Changing the interface of a minibinder for a Pontibacter lipocalin-like protein

The starting design is an 80-residue helical minibinder, modelled with its first and third helices against a lipocalin-like domain-containing protein from Pontibacter.

The target sequence: MMFSFASCELIEDMLPVPGTEEPEPEPEAPSPLEMLVTDSLSTGLVWQLQQVQLDGADFTAAYDQVYQLDNSYFDIRSDGTFSGALLGETYYNDPKWQAEGNVLTLTHDYIVQGLSPTQMVLERTLPAGGPGEVVTYVFVKE

The starting binder sequence: NNLSPEERRMLKLVLSNLPEFVRIIDEAIRKTKDGREIERLAVAKIRQLFGVSEREAEIALTLGMYFYIMVMEERARRGQ

Structure prediction before any mutation:
Amino acid sequence: MMFSFASCELIEDMLPVPGTEEPEPEPEAPSPLEMLVTDSLSTGLVWQLQQVQLDGADFTAAYDQVYQLDNSYFDIRSDGTFSGALLGETYYNDPKWQAEGNVLTLTHDYIVQGLSPTQMVLERTLPAGGPGEVVTYVFVKE
Amino acid sequence: NNLSPEERRMLKLVLSNLPEFVRIIDEAIRKTKDGREIERLAVAKIRQLFGVSEREAEIALTLGMYFYIMVMEERARRGQ
Repeated sequence: MMFSFASCELIEDMLPVPGTEEPEPEPEAPSPLEMLVTDSLSTGLVWQLQQVQLDGADFTAAYDQVYQLDNSYFDIRSDGTFSGALLGETYYNDPKWQAEGNVLTLTHDYIVQGLSPTQMVLERTLPAGGPGEVVTYVFVKE
Repeated sequence: NNLSPEERRMLKLVLSNLPEFVRIIDEAIRKTKDGREIERLAVAKIRQLFGVSEREAEIALTLGMYFYIMVMEERARRGQ
């Protein structure tokens, strides 16, 4: 904001001393949303499902026999839409995605457990609860 | 791959409904310590809930017990 106290002489006498700590806008870490958008734009690649875990146990081979993991992916786009399929659930008509805090919503809500330019780890807790309730999906950018 | 069509169909059923299978197994274990009675109770519930044959329910229970044990061992290793 431009300071325009028009009393020139008085204002000059009130200039801040050097070294006064102005609050810098804290650089915010990129949100999961910002990172997903950036990665989706830069390569034309999608988030391909690589692994499925139940409560940390690796169930990838079992899921692959039923669903063919090559058919599970998310294409997350900067215009706020996504497409893809996850383990037999196909997402039609480019639904909207949302991110708030560490939660990414792709029809269902996922906790983002990890995000890098090449890997995205999403967690969902099944409503029923109990053993096997925590599902972890590991995606790679392809 | 080396699964029969029946086994693959039951694998899909168990993976899609693992919390229900865990609940069924837990309930049966709470009612009795007799392994044959546990199986009978769980098979009956699986048949009732999913509308499958007795053989299909036995396959599903076998898979469900294996997955239940895998999950419970991993939770124990992680201190849960």

The binder's first helix lies along a helical stretch of the target, Ala62 to Tyr67, and reaches toward the target loop around Pro131. Its third helix covers the target's Asp55 to Phe59. All structures and outcomes here are computer predictions, with nothing measured at the bench. Every change is made in the binder, and each mutant is compared with the reference, meaning the best design so far.

What does Lys12→Ile do? The lysine, on the first helix, rests against the target's Val66. The mutant ranks worse, and the model cannot place it reliably. Isoleucine might seem a natural partner for valine, but lysine's long, flexible chain may offer the same greasy contact while keeping its charged tip in water.

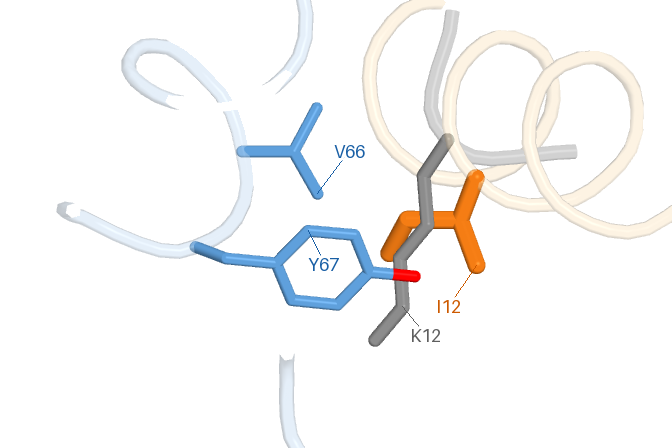
Lys12→Ile beside the target's Val66 and Tyr67, with the old side chain gray, the new one orange and target residues blue. These views use one predicted model apiece and draw its polar contacts as dashes; a bond that most other predictions lack is treated as absent in the text.

How does Val71→Ser fare? This third-helix valine sits among the target's Asp55, Phe59, Pro131 and Gly132. Predicted affinity falls, and no dependable binding position emerges. A small polar serine probably leaves this largely nonpolar hollow underfilled.

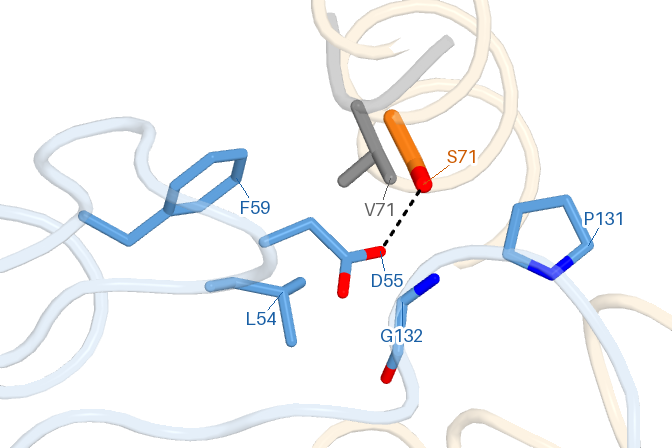
Val71→Ser with the target's Leu54, Asp55, Phe59, Pro131 and Gly132.

What about Leu18→Met/Phe67→Tyr/Glu74→Lys? Leu18 grazes the target's Leu54, the binder's Phe67 leans on the target's Phe59 and Ala62, and Glu74 lies over the target's Gly56 and Ala57. The combination scores below the reference, with its placement uncertain. A new hydroxyl in a nonpolar contact could be costly, but so could either of the other changes.

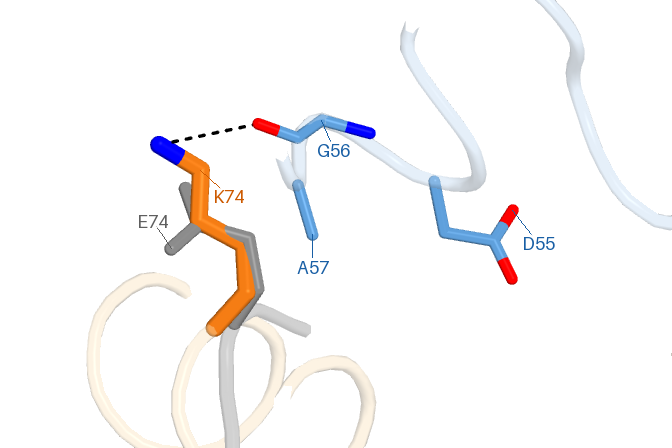
Glu74→Lys near the target's Asp55, Gly56 and Ala57.

Where does Leu3→Asp/Phe67→Tyr/Met70→Leu land? Leu3, in the opening loop, touches the target's Gln65, while Phe67 and Met70 both meet the target's Phe59. It ranks lower and has no clear docked arrangement. Tyrosine at binder position 67 is again a suspect, though it has not been tried alone.

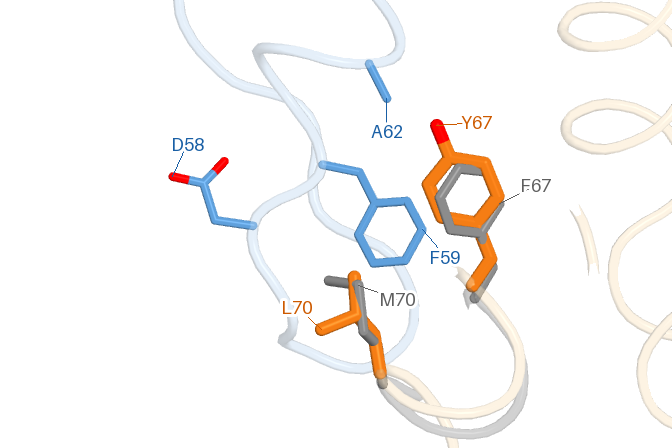
Phe67→Tyr and Met70→Leu with the target's Asp58, Phe59 and Ala62.

What follows from Leu15→Ala/Val22→Met/Phe67→Ile? Leu15 contacts the target's Ala62 and Tyr63, Val22 its Pro131, and Phe67 its Phe59 and Ala62. The set is predicted to impair binding, and the model is unsure where the binder goes. Shrinking both residues that cover the target's Ala62 plausibly opens a gap in the interface.

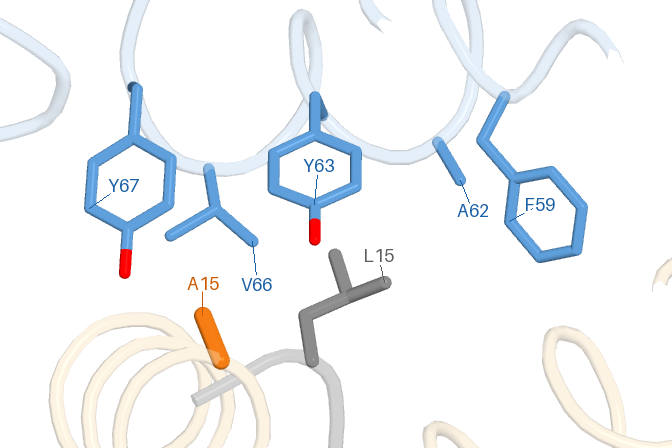
Leu15→Ala among the target's Phe59, Ala62, Tyr63, Val66 and Tyr67.

And Leu18→Lys/Pro19→Asp/Tyr68→Trp? Leu18 just reaches the target's Leu54, Pro19 meets its Leu126 and Ala128, and Tyr68 has no consistent partner on the target. This mutant ranks worse, without a trustworthy complex to inspect. One possible cause is the pair of charges brought up to a nonpolar surface, where they would give up water for little in return.

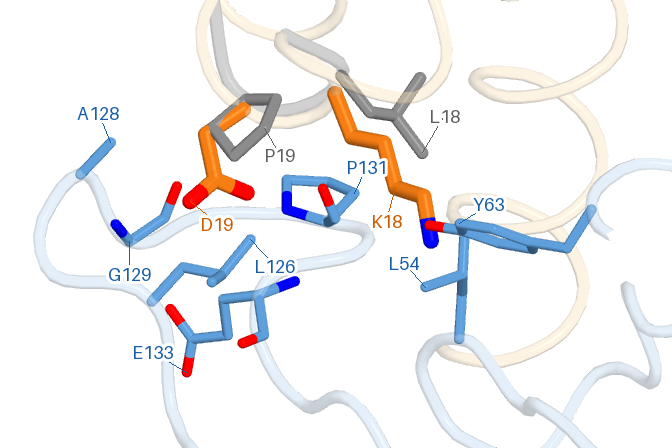
Pro19→Asp and Leu18→Lys, overlaid on the reference pose, near the target's Leu54, Leu126, Ala128 and Pro131.

What comes of Val71→Trp/Glu74→Arg/Arg75→Ser? Val71 occupies the hollow by the target's Phe59, Glu74 covers its Gly56 and Ala57, and Arg75 touches its Pro131 and forms a salt bridge with its Asp55. Predicted affinity falls, and the binder's position becomes doubtful. Tryptophan may be too bulky here, and serine cannot keep the salt bridge, but these effects cannot be separated.

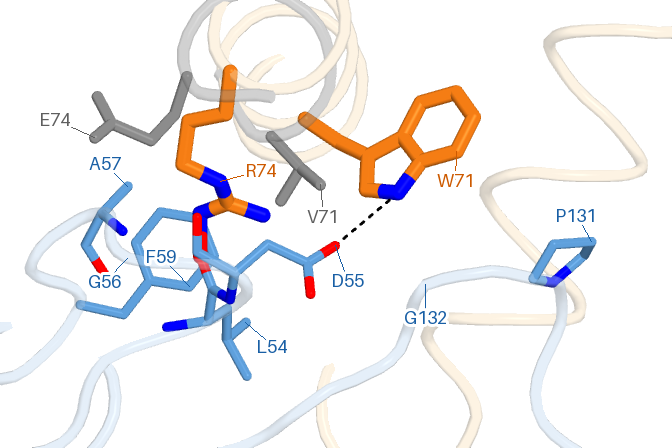
Val71→Trp and Glu74→Arg with the target's Leu54 to Ala57, Phe59, Pro131 and Gly132.

How does Leu3→Tyr compare? The leucine lies against the target's Gln65 at the rim of the interface. The mutant scores below the reference and lacks a convincing fit. That small contact does not explain why the change matters.

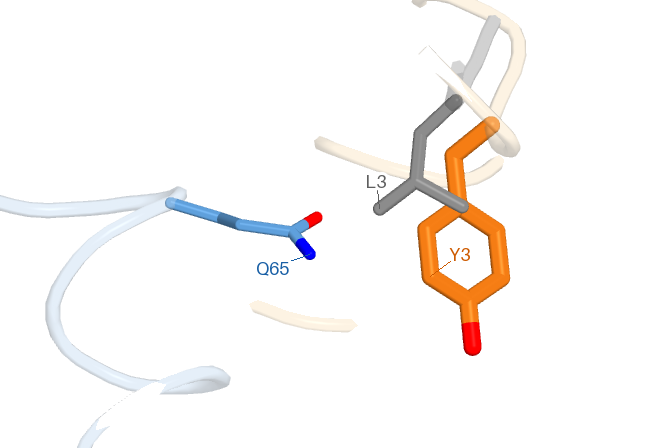
Leu3→Tyr, overlaid on the reference pose, beside the target's Gln65.

What does Ser16→Glu do? The serine, on the first helix, hydrogen bonds to the target's Tyr67. Predicted affinity rises sharply, and this mutant becomes the reference. Glutamate keeps the bond, while the binder's Pro19 shifts from the target's Ala128 to its Gly129 and Gly130. A carboxylate is a strong acceptor for a tyrosine hydroxyl, and the longer reach may let the helix settle more comfortably.

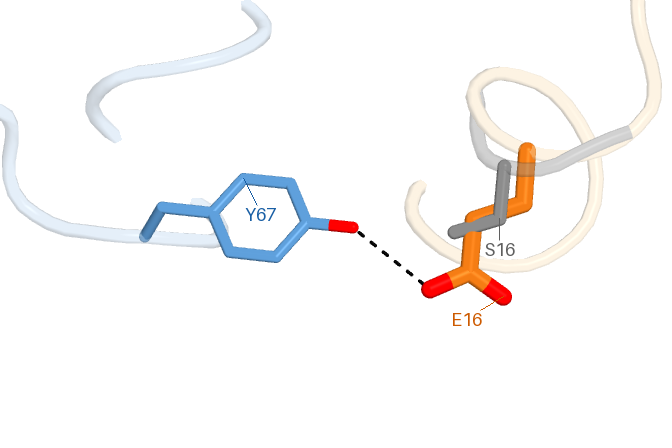
Ser16→Glu with the target's Tyr67.

With Glu16 in place, what about Leu18→Val? The leucine now brushes the target's Leu54, Phe59, Pro131 and Gly132. The mutant ranks lower. Valine sits against the target's Leu54, and the binder's Phe67 and Leu15 pick up the target's Leu54 and Val66, respectively. However, Leu15 loses the target's Phe59, and Pro19 leaves its Gly129 and Gly130. The shorter, branched side chain seems to shift the helix, so even a light contact can influence its neighbors.

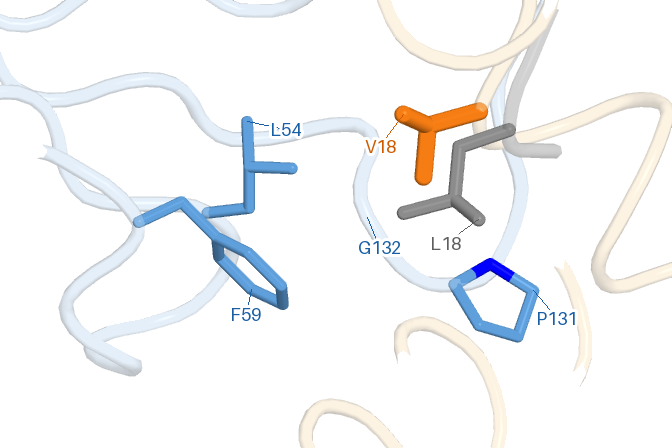
Leu18→Val with the target's Leu54, Phe59, Pro131 and Gly132.

How does Pro19→Tyr/Val22→Ala/Arg78→Gln fare? Pro19 rests on the target's Gly129 and Gly130, Val22 meets its Pro131, and Arg78 only skims its Asp55 and Gly56. The mutant ranks far higher, and all three changes enter the reference. Tyr19 lies on the target's Ala128 and Gly129, Ala22 still reaches its Pro131, and Gln78 hydrogen bonds to the backbone of its Asp55. The binder's Leu11 gains the target's Ala62, while Leu15 loses the target's Phe59. The new hydrogen bond may anchor the end of the third helix, though the credit belongs to the set.

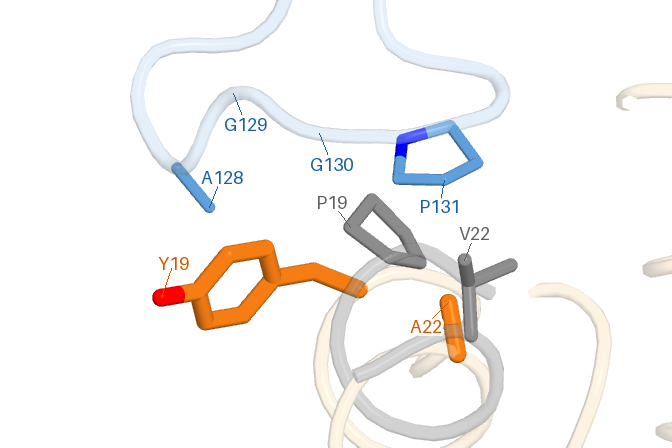
Pro19→Tyr and Val22→Ala along the target's Ala128 to Pro131.

What happens with Arg8→Phe/Leu15→Trp/Phe67→His? Arg8 hydrogen bonds to the backbone of the target's Gln65, Leu15 nestles against its Ala62, Tyr63 and Val66, and Phe67 meets its Phe59 and Ala62. Predicted affinity falls steeply, and the model finds no reliable way to seat the binder. Phenylalanine cannot supply arginine's hydrogen bond, tryptophan may crowd the center, and histidine adds polarity to a greasy patch. Any of these could contribute.

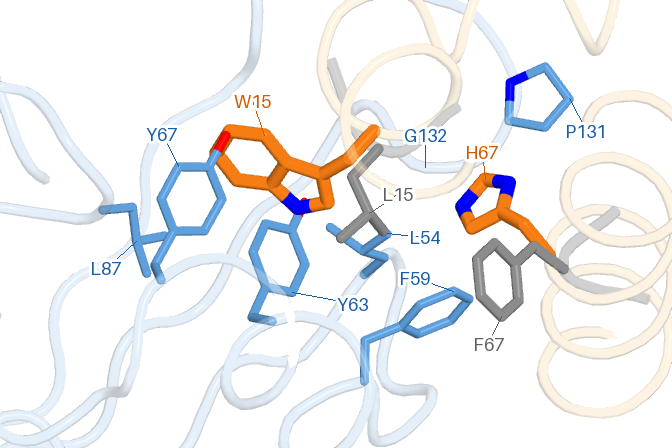
Leu15→Trp and Phe67→His, overlaid on the reference pose, near the target's Leu54, Phe59, Tyr63 and Tyr67.

Where does Leu3→Val/Lys12→Glu/Met70→Glu land? The original residues touch the target's Gln65, Val66 and Phe59, respectively. The mutant scores far below the reference, and its docking is uncertain. The target is rich in acidic residues, so added negative charge facing nonpolar partners may be unwelcome. Glu16, by contrast, has a hydrogen bond donor to meet.

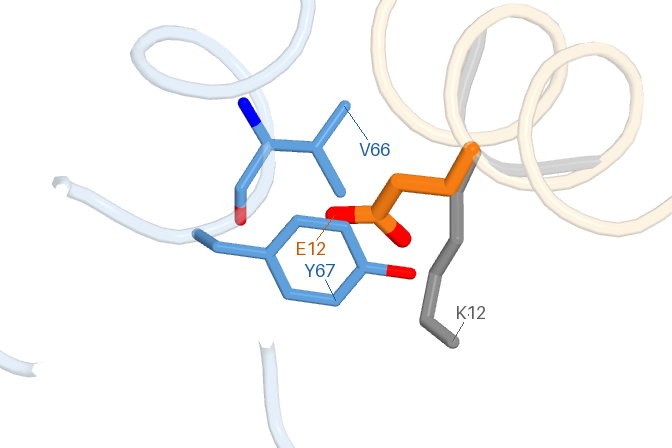
Lys12→Glu, overlaid on the reference pose, with the target's Val66 and Tyr67.

And Tyr19→Phe/Val71→Thr/Arg75→Met? Tyr19 covers the target's Ala128 and Gly129, Val71 still fills its hollow, and Arg75 pairs with the target's Asp55. This one ranks much worse, leaving no firm picture of the complex. Threonine puts a hydroxyl in the hollow, as serine did, but the loss of tyrosine's hydroxyl or arginine's charge could also matter.

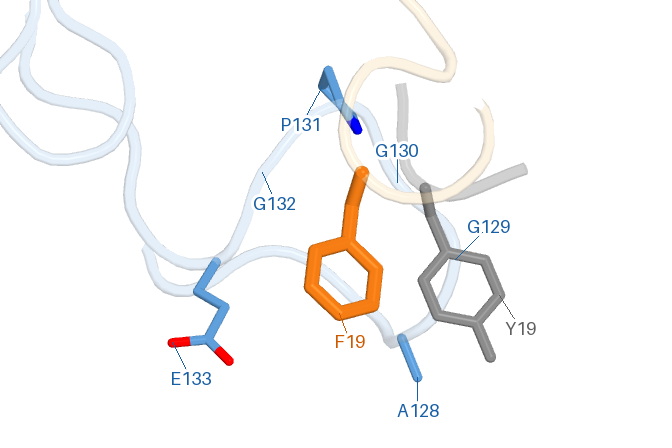
Tyr19→Phe beside the target loop from Ala128 to Glu133.

What comes of Leu15→Ile/Leu18→Met/Gln78→Lys? Leu15 meets the target's Ala62, Tyr63 and Val66, Leu18 its Leu54, and Gln78 the backbone of its Asp55. The combination is predicted to impair binding severely. Ile15 no longer reaches the target's Ala62, Met18 turns to its Pro131, and Lys78 merely grazes its Gly56, with the hydrogen bond gone. The binder's Tyr19, Ala22 and Val71 also lose the target's Ala128, Pro131 and Asp55, respectively. Modest swaps appear to add up to a looser fit across both helices.

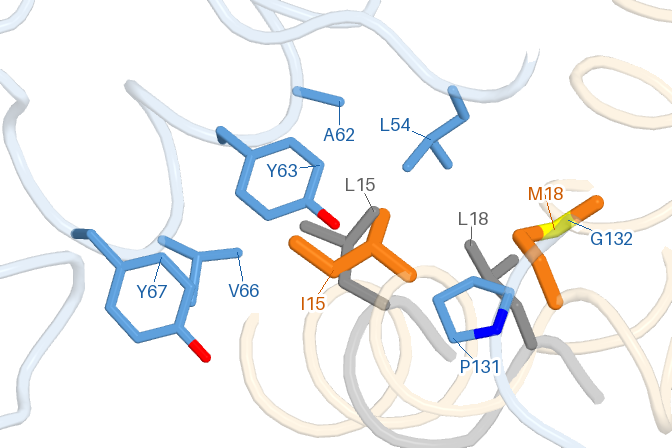
Leu15→Ile and Leu18→Met with the target's Leu54, Ala62, Tyr63, Val66 and Pro131.

How does Tyr19→Pro/Ala22→Val/Val71→Leu compare? Tyr19 and Ala22 line the target loop from Ala128 to Pro131, and Val71 sits among the target's Asp55, Phe59, Pro131 and Gly132. The mutant ranks better and becomes the reference. The restored Pro19 meets the target's Gly130 and Pro131, Val22 keeps its hold on that proline, and Leu71 reaches the target's Leu54 and Phe59. The binder's Leu15 and Leu18 now touch that phenylalanine too, although Arg75 loses its salt bridge. A fuller hydrophobic cluster is the likely benefit, but leucine is not tested alone. Evidently Tyr19 and Ala22 are not required for a high rank.

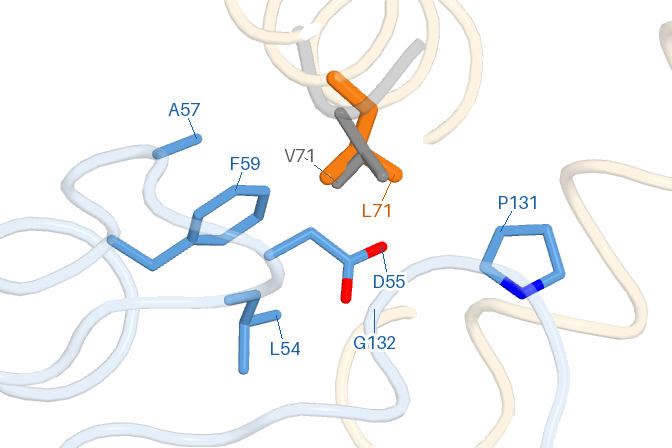
Val71→Leu with the target's Leu54, Asp55, Ala57, Phe59, Pro131 and Gly132.

What does Arg8→Lys do? The arginine, on the first helix, hydrogen bonds to the backbone of the target's Gln65. Predicted affinity is essentially unchanged, and the reference keeps arginine. Lysine only brushes the target's Gln65 and Val66, which suggests this hydrogen bond is dispensable, at least when a long, positive side chain remains.

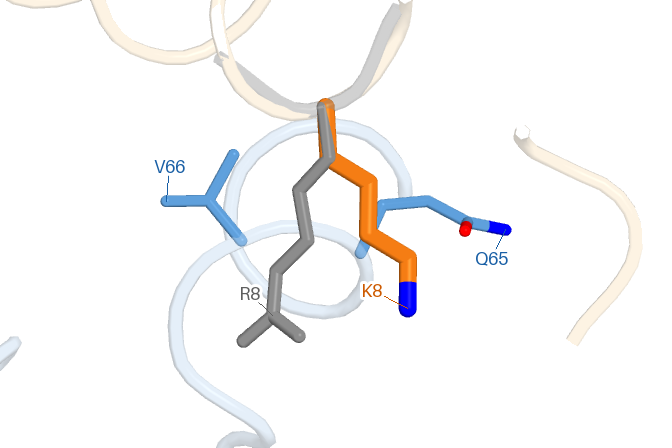
Arg8→Lys with the target's Gln65 and Val66.

The best design overall is therefore the one carrying Ser16→Glu/Val71→Leu/Arg78→Gln relative to the start. It ranks far above the starting design, and the model is confident in its interface.

Its sequence: NNLSPEERRMLKLVLENLPEFVRIIDEAIRKTKDGREIERLAVAKIRQLFGVSEREAEIALTLGMYFYIMLMEERARQGQ

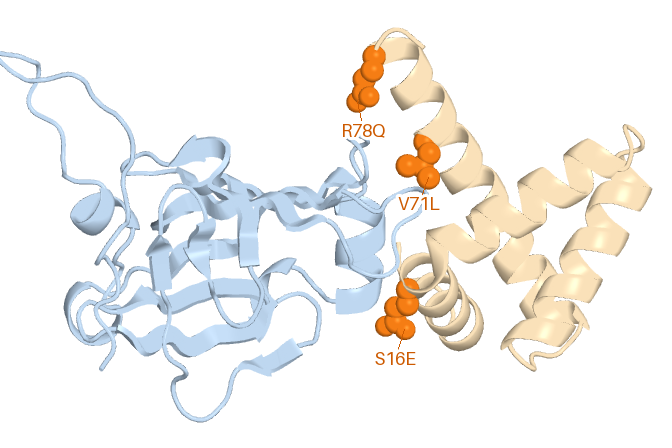
The whole final complex, with the target pale blue, the binder pale orange and the side chains that differ from the start as orange spheres.

For this target, the predictions favor a hydrophobic center around its Phe59 and Ala62. The binder supplies leucines at 11, 15, 18 and 71, along with Phe67 and Met70. Toward the sides, its Pro19 and Val22 cover the target loop at Pro131, while Leu3 and Lys12 lie against the target's Gln65 and Val66, respectively.

The favored polar contacts sit at the edges. Glutamate at binder position 16, bonded to the target's Tyr67, is the only change shown to improve predicted binding by itself. Glutamine at 78 suits the backbone of the target's Asp55, though its support comes from combinations. Position 8 takes arginine or lysine, and the best design does without the Arg75 salt bridge.

The predictions argue most directly against serine at binder position 71, valine at 18, isoleucine at 12 and tyrosine at 3. More tentatively, the combined mutants suggest keeping charges, polar groups and tryptophan out of the center, and leaving Leu15 and Phe67 as they are.